Fitting a nanobody to an acidic, partly oily surface

Charged side chains prefer water or an opposite charge, while oily ones prefer burial. This site on a DUF4259 domain-containing protein from Actinomycetes presents both at once, with glutamates and aspartates lining helices that also expose leucines and valine. A binder has to cope with the two chemistries side by side.

The target sequence is: MDKWNTGPFDNEEAAELLDDIKEGAVPLKELLPTKGHRYLESDHGALVVAMAHLAGGNLPEGISDDQVAELQTPEAKDLLRQSLEAVLADGTVSGLYTEWQQEGEAKLHEWKAKSHIDLA

The starting nanobody is: QLQLVESGGGLVQAGGSMRLSCAASRNIFAPERGWHRQAPGKQRELVAKIFLKKTTYADSVKGRFTISRDNTKNTVYLQMNSLKVEDTAVYYCAAYTFKDVQYYWGQGTQVTVSS

Backbone model:
Amino acid sequence: MDKWNTGPFDNEEAAELLDDIKEGAVPLKELLPTKGHRYLESDHGALVVAMAHLAGGNLPEGISDDQVAELQTPEAKDLLRQSLEAVLADGTVSGLYTEWQQEGEAKLHEWKAKSHIDLA
Amino acid sequence: QLQLVESGGGLVQAGGSMRLSCAASRNIFAPERGWHRQAPGKQRELVAKIFLKKTTYADSVKGRFTISRDNTKNTVYLQMNSLKVEDTAVYYCAAYTFKDVQYYWGQGTQVTVSS
């Protein structure tokens, strides 16, 4: 997975999602997992982290609340909270966790801290 | 439920070209569509995928294969150029949906490259 820093939007998967949002080209509610997670591939995990931050109001330049409203409902936040917990849990359920762990424990910790968000 | 159907396989001489198609049985938003292949006695491997708008290729096919999609036909394509005997395999199309958190697979189509 192509990434350049540890933040929730610092990878190509998140950047592509943001571009699609700006163009109105993605039905965001279709990206919300509605089943229990057996395993999330690294690029799927990157989208979960990005969507969780959009749902929590961490909006990059050029993104408005109107564009991400489907992610900010209580139902979407509940699904994203559960999915984000899985992404950050460990490498048995998260390919993205494994990729960061391979970068070293310091990078893994930094990534987990930046990716965590309280969705209330 | 969701069915993916491959077509376009067959026999081709080395150096030749072939285009595979994969039609979905219904309109479904799938953030990932792709092609995998399995040669006899080997594990299934990724050949090419589209994740949202980003394309990814196995190193062994870069520059020779091109994946594309036509959302109006619910179809993805694999254009295979400069085919080699090592490309001989059953080619499977795949779709991944976040809602189901799983892959859907086609039945596979045989591609045989003769020297």

All structures and substitution effects here are computational predictions, not measurements. Numbering runs sequentially along each chain, with no antibody scheme. Each round alters the parent, meaning the best nanobody so far, and is compared with it.

Round 1 changes proline 31 to methionine and phenylalanine 51 to lysine, and ranks far worse. In the parent, Pro31 in the CDR1 loop rests on target Leu31, while Phe51 in CDR2 lies against target Glu13, Asp43, His44 and Leu47. Lysine may replace that ring poorly despite the nearby acids, but the variant has no reliable pose, and either substitution could be responsible.

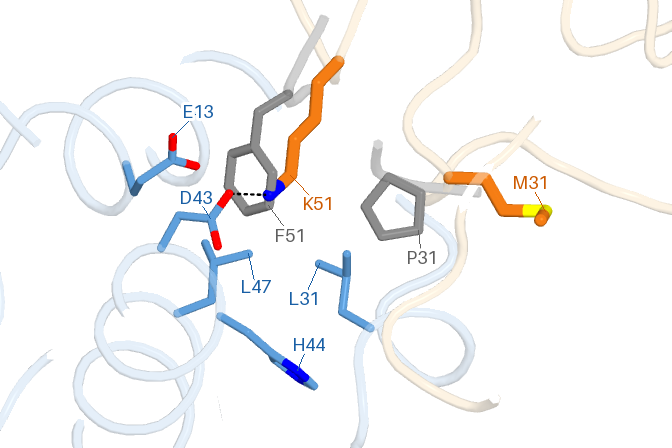
Phenylalanine 51 to lysine and proline 31 to methionine near target Leu31, Asp43 and Leu47, with old side chains gray, new ones orange and target residues blue. The close-ups each come from a single predicted structure, whose polar contacts are dashed; the text follows the consensus of the predictions, so the two can differ.

Round 2, phenylalanine 51 to asparagine with tyrosine 96 to histidine, comes out far behind in the prediction. Both original rings touch target His44, Tyr96 reaching it from CDR3. No convincing complex forms, perhaps because small, polar asparagine cannot cover the surface that phenylalanine does.

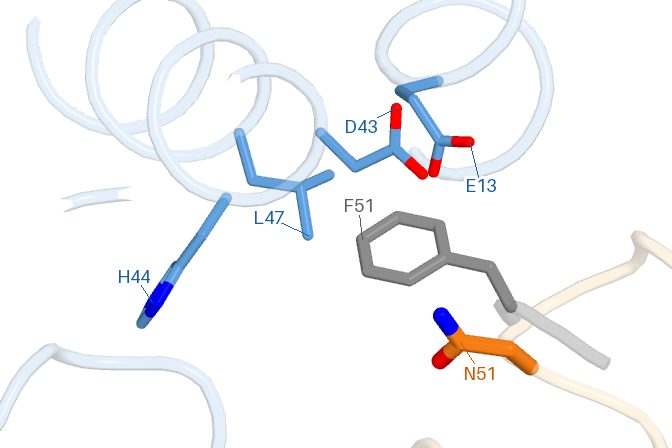
Phenylalanine 51 to asparagine beside target Glu13, Asp43, His44 and Leu47.

Round 3 pairs phenylalanine 51 to tyrosine with tyrosine 103 to proline, and the predicted effect is strongly negative. Tyr103 only grazes target Glu41 and His44, so any harm from proline may come through the backbone. The variant's placement is too uncertain to tell.

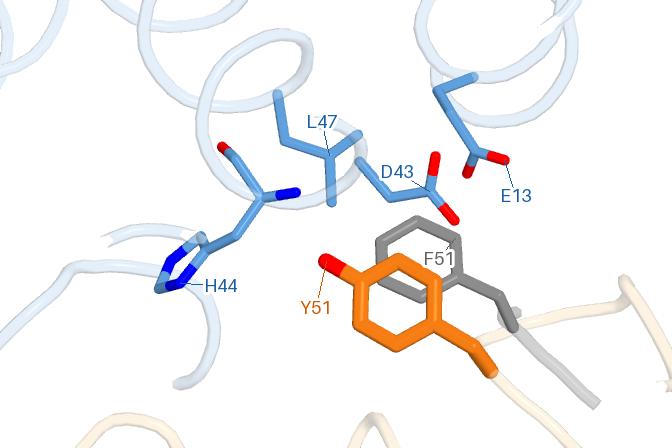
Phenylalanine 51 to tyrosine beside target Glu13, Asp43, His44 and Leu47.

In round 4, tyrosine 96 to proline alone underperforms badly in silico. The ring against target His44 is gone, and no dependable pose remains. Proline also restricts the backbone and removes its amide hydrogen, which plausibly distorts the base of CDR3.

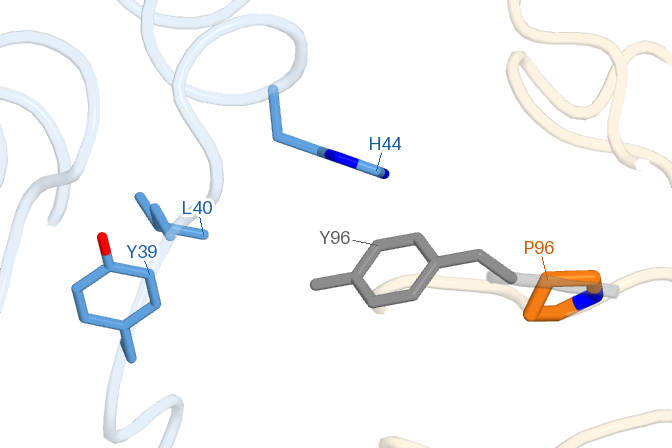
Tyrosine 96 to proline near target Tyr39, Leu40 and His44.

Round 5 takes lysine 54 to asparagine and tyrosine 96 to histidine, and predicted binding is weaker. The parent's Lys54 forms salt bridges with target Asp2, Glu12 and Glu13. A neutral amide cannot replace that charge, though the histidine may also contribute, and the new contacts are unresolved.

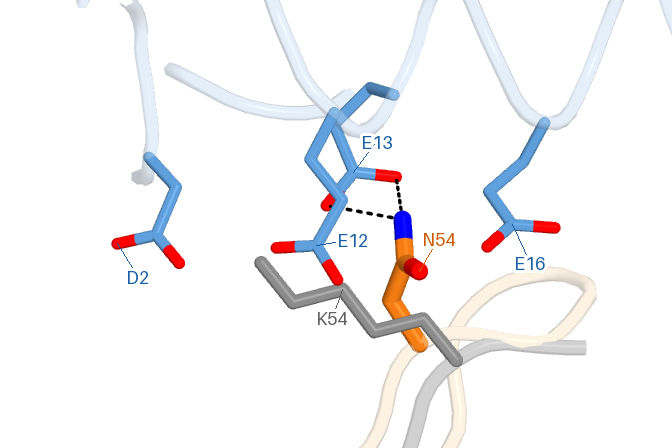
Lysine 54 to asparagine near target Asp2, Glu12, Glu13 and Glu16.

Round 6 repeats lysine 54 to asparagine, now with lysine 99 to tyrosine, and ranks far worse. The parent's Lys99 has a backbone hydrogen bond with target Thr34, whereas the variant cannot be placed with confidence. Giving up two positive charges probably reduces attraction to this acidic surface.

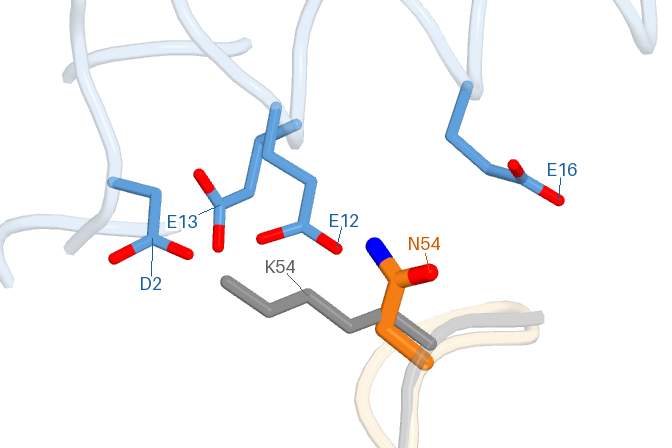
Lysine 54 to asparagine facing target Asp2, Glu12, Glu13 and Glu16.

Round 7, tyrosine 96 to asparagine with glutamine 102 to glutamate, comes out about level. Position 96 loses its contact with target His44, and position 102 has no steady partner before or after. Elsewhere, binder Lys99 gains contacts with target Leu32 and Thr34 while CDR2 loses some packing. The Tyr96 ring appears dispensable here, which supports a backbone explanation for round 4. The parent stays.

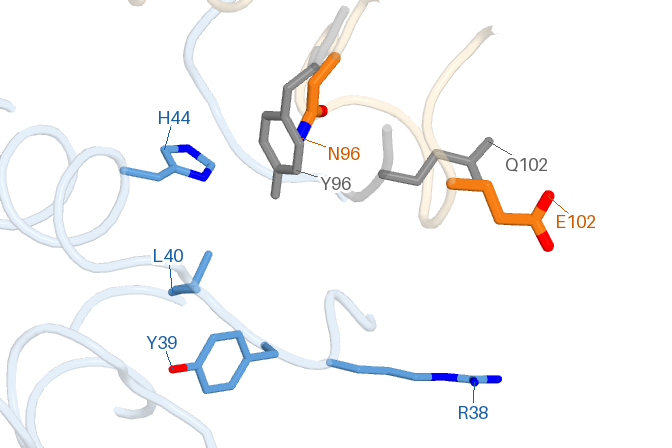
Tyrosine 96 to asparagine and glutamine 102 to glutamate near target Arg38 and His44.

Round 8 isolates phenylalanine 51 to tyrosine, and the predicted effect is negative. One added hydroxyl is enough to leave the pose in doubt. The space between target Glu13, Asp43, His44 and Leu47 may offer it too little room or no suitably placed hydrogen bond partner.

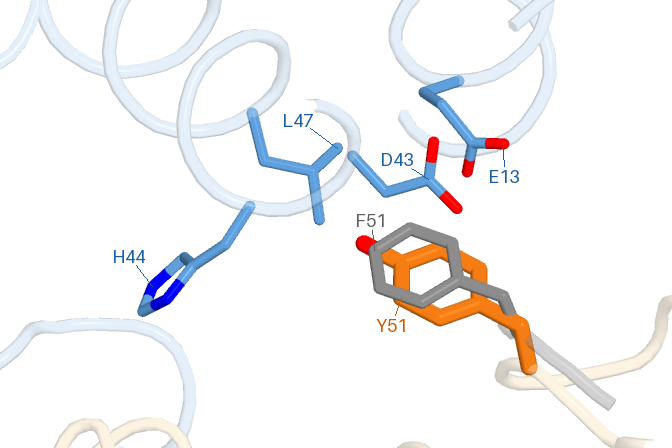
Phenylalanine 51 to tyrosine among target Glu13, Asp43, His44 and Leu47.

With phenylalanine 98 to arginine and valine 101 to leucine, round 9 underperforms in silico. Phe98 normally sits against target Leu31, His44 and Leu47, and Val101 against target Pro33 and Lys35. Putting a charge among leucines is a likely cost, but there is no trustworthy pose to confirm it.

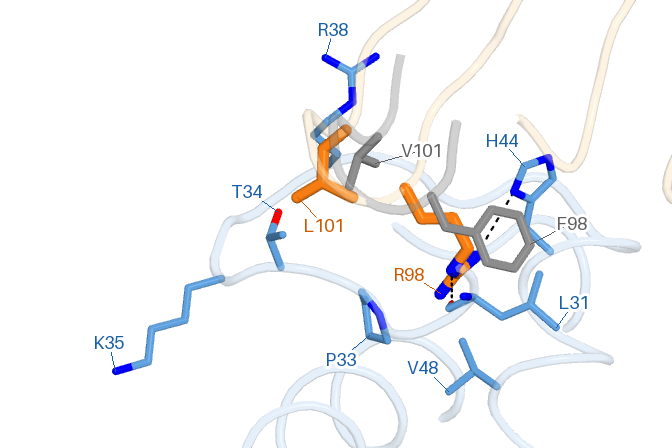
Phenylalanine 98 to arginine and valine 101 to leucine near target Leu31, Pro33, Lys35 and His44.

Round 10 changes phenylalanine 29 to asparagine and glutamate 32 to tyrosine, and ranks worse. Phe29 covers target Val26, Pro27, Glu30 and Leu31, whereas asparagine merely brushes Glu30. Tyr32 removes a like charge near target Asp43 but gives up a hydrogen bond to His44. Uncovering the largely oily patch may be the greater loss.

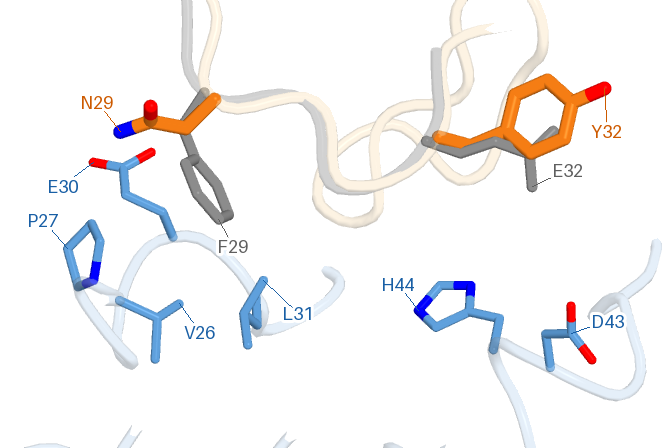
Phenylalanine 29 to asparagine and glutamate 32 to tyrosine near target Val26, Glu30, Asp43 and His44.

For round 11, lysine 53 to glycine with valine 101 to arginine, predicted binding is much weaker. Glycine cannot make the salt bridges from Lys53 to target Asp20 and Glu23, and arginine would bring positive charge near target Lys35. Either could explain why the variant finds no settled pose.

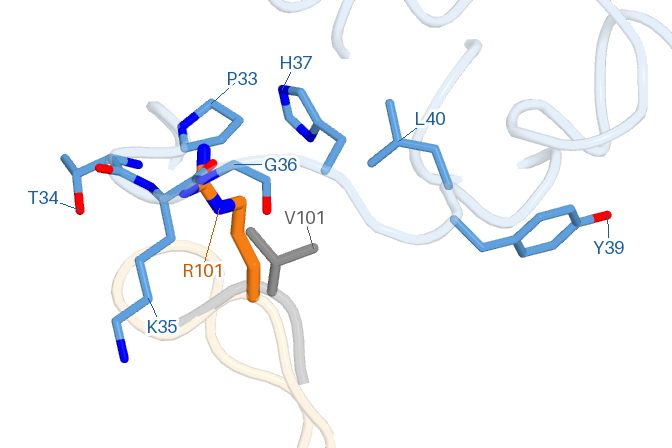
Valine 101 to arginine, laid onto the parent's pose, near target Pro33, Thr34 and Lys35.

Round 12 changes lysine 53 to arginine and threonine 56 to histidine, and comes out ahead in the prediction. Arg53 keeps the salt bridges to target Asp20 and Glu23 and adds one to Glu16, probably because its broad guanidinium group can span neighboring acids. Position 56 has no steady contact either way, so arginine is the likelier contributor, though it is not tested alone. Both substitutions pass into the new parent.

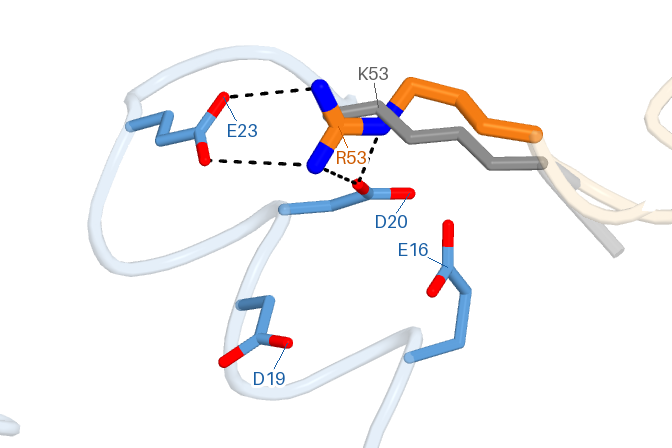
Lysine 53 to arginine near target Glu16, Asp19, Asp20 and Glu23.

In round 13, phenylalanine 98 to leucine ranks far better. Leucine still meets target Leu31 and Leu47, but trades His44 for Pro33 and Val48. The smaller, branched side chain seems to fit this nonpolar patch more closely than a flat ring. Nearby, binder Asp100 gains a backbone hydrogen bond with target Arg38. Leu98 is carried forward.

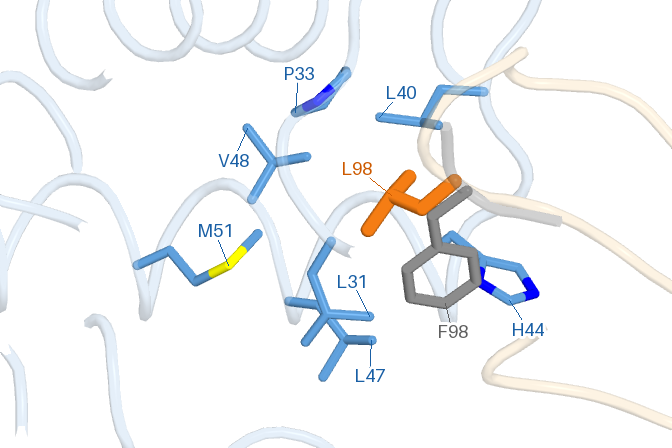
Phenylalanine 98 to leucine among target Leu31, Pro33, His44, Leu47 and Val48.

Round 14 combines arginine 53 to lysine with glutamine 102 to glutamate, and falls behind in the prediction. Lysine retains the salt bridges to target Asp20 and Glu23 but loses the contact that arginine now makes with Ala25. Position 102 exchanges a hydrogen bond to target Arg38 for a salt bridge, and binder Val101 slips off target Pro33. These mixed changes do not clearly explain the decline.

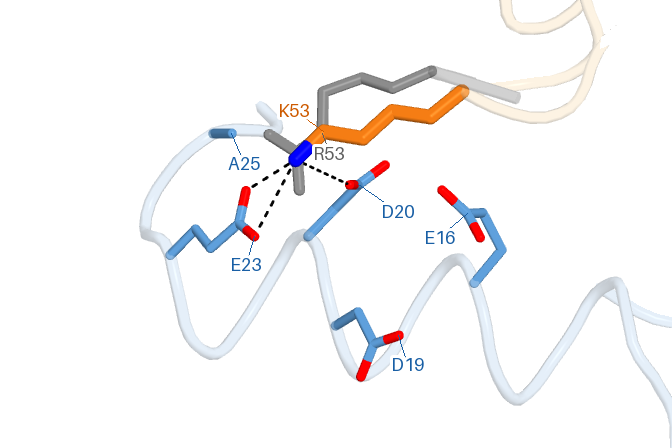
Arginine 53 to lysine near target Asp20, Glu23 and Ala25.

Round 15 takes glutamate 32 to arginine and leucine 98 to phenylalanine, with a strongly negative predicted effect. Arg32 forms salt bridges with target Glu41 and Asp43, but binder Lys49 loses its own bridge to Asp43. Phe98 again touches target His44 in place of Pro33 and Val48. Undoing round 13 could account for much of the drop, and the new charge pairs do not rescue it.

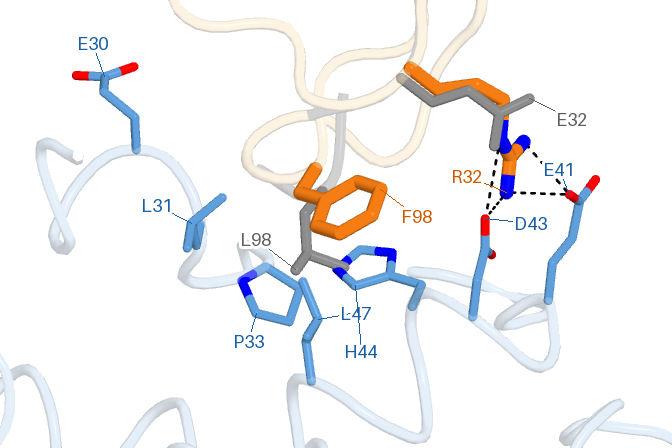
Leucine 98 to phenylalanine and glutamate 32 to arginine near target Leu31, Pro33, Glu41 and Asp43.

Round 16, proline 31 to alanine with tyrosine 103 to tryptophan, outperforms the parent in silico. Proline presses on target Leu31 and His44, while alanine only skims Leu31 and Leu47, perhaps making room for binder Leu52, which now reaches Leu31. Trp103 turns a glancing contact with target Glu41 into a hydrogen bond. Either substitution could supply the gain, and both are kept.

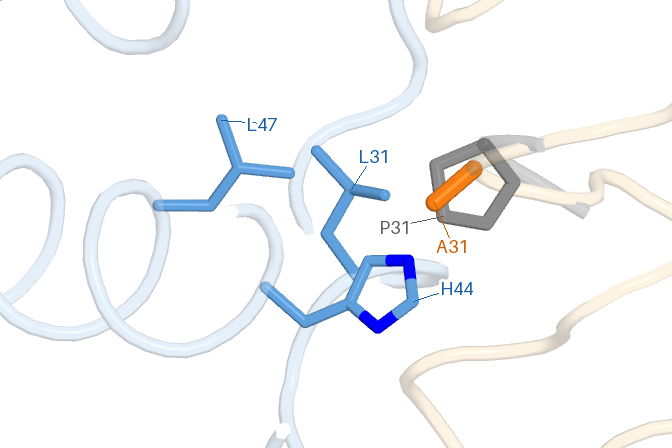
Proline 31 to alanine near target Leu31, His44 and Leu47.

The best design overall is that of round 16, carrying Ala31, Arg53, His56, Leu98 and Trp103. It ranks far better than the start and has a confidently predicted interface.

Its sequence is: QLQLVESGGGLVQAGGSMRLSCAASRNIFAAERGWHRQAPGKQRELVAKIFLRKTHYADSVKGRFTISRDNTKNTVYLQMNSLKVEDTAVYYCAAYTLKDVQWYWGQGTQVTVSS

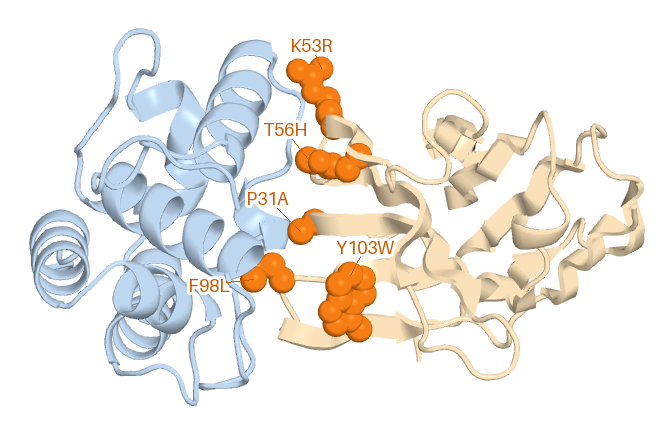
The final complex, with the target pale blue, the binder pale orange and side chains that differ from the start as orange spheres.

Against this target, the predictions favor well-fitted nonpolar side chains bordered by positive charge. The clearest preferences in the binder are leucine at 98, against target Leu31, Pro33 and Leu47, and phenylalanine at 51, where even tyrosine ranks worse. Binder Phe29 and Val101 extend the packing, while Lys49, Arg53 and Lys54 pair with target Asp43, Asp20 and Glu12, respectively. A small residue at 31 and tryptophan at 103 are favored as a pair. The predictions argue against proline at 96 and, on evidence from paired substitutions, against proline at 103, polar or charged replacements at 29 and 98, and removing positive charge from CDR2.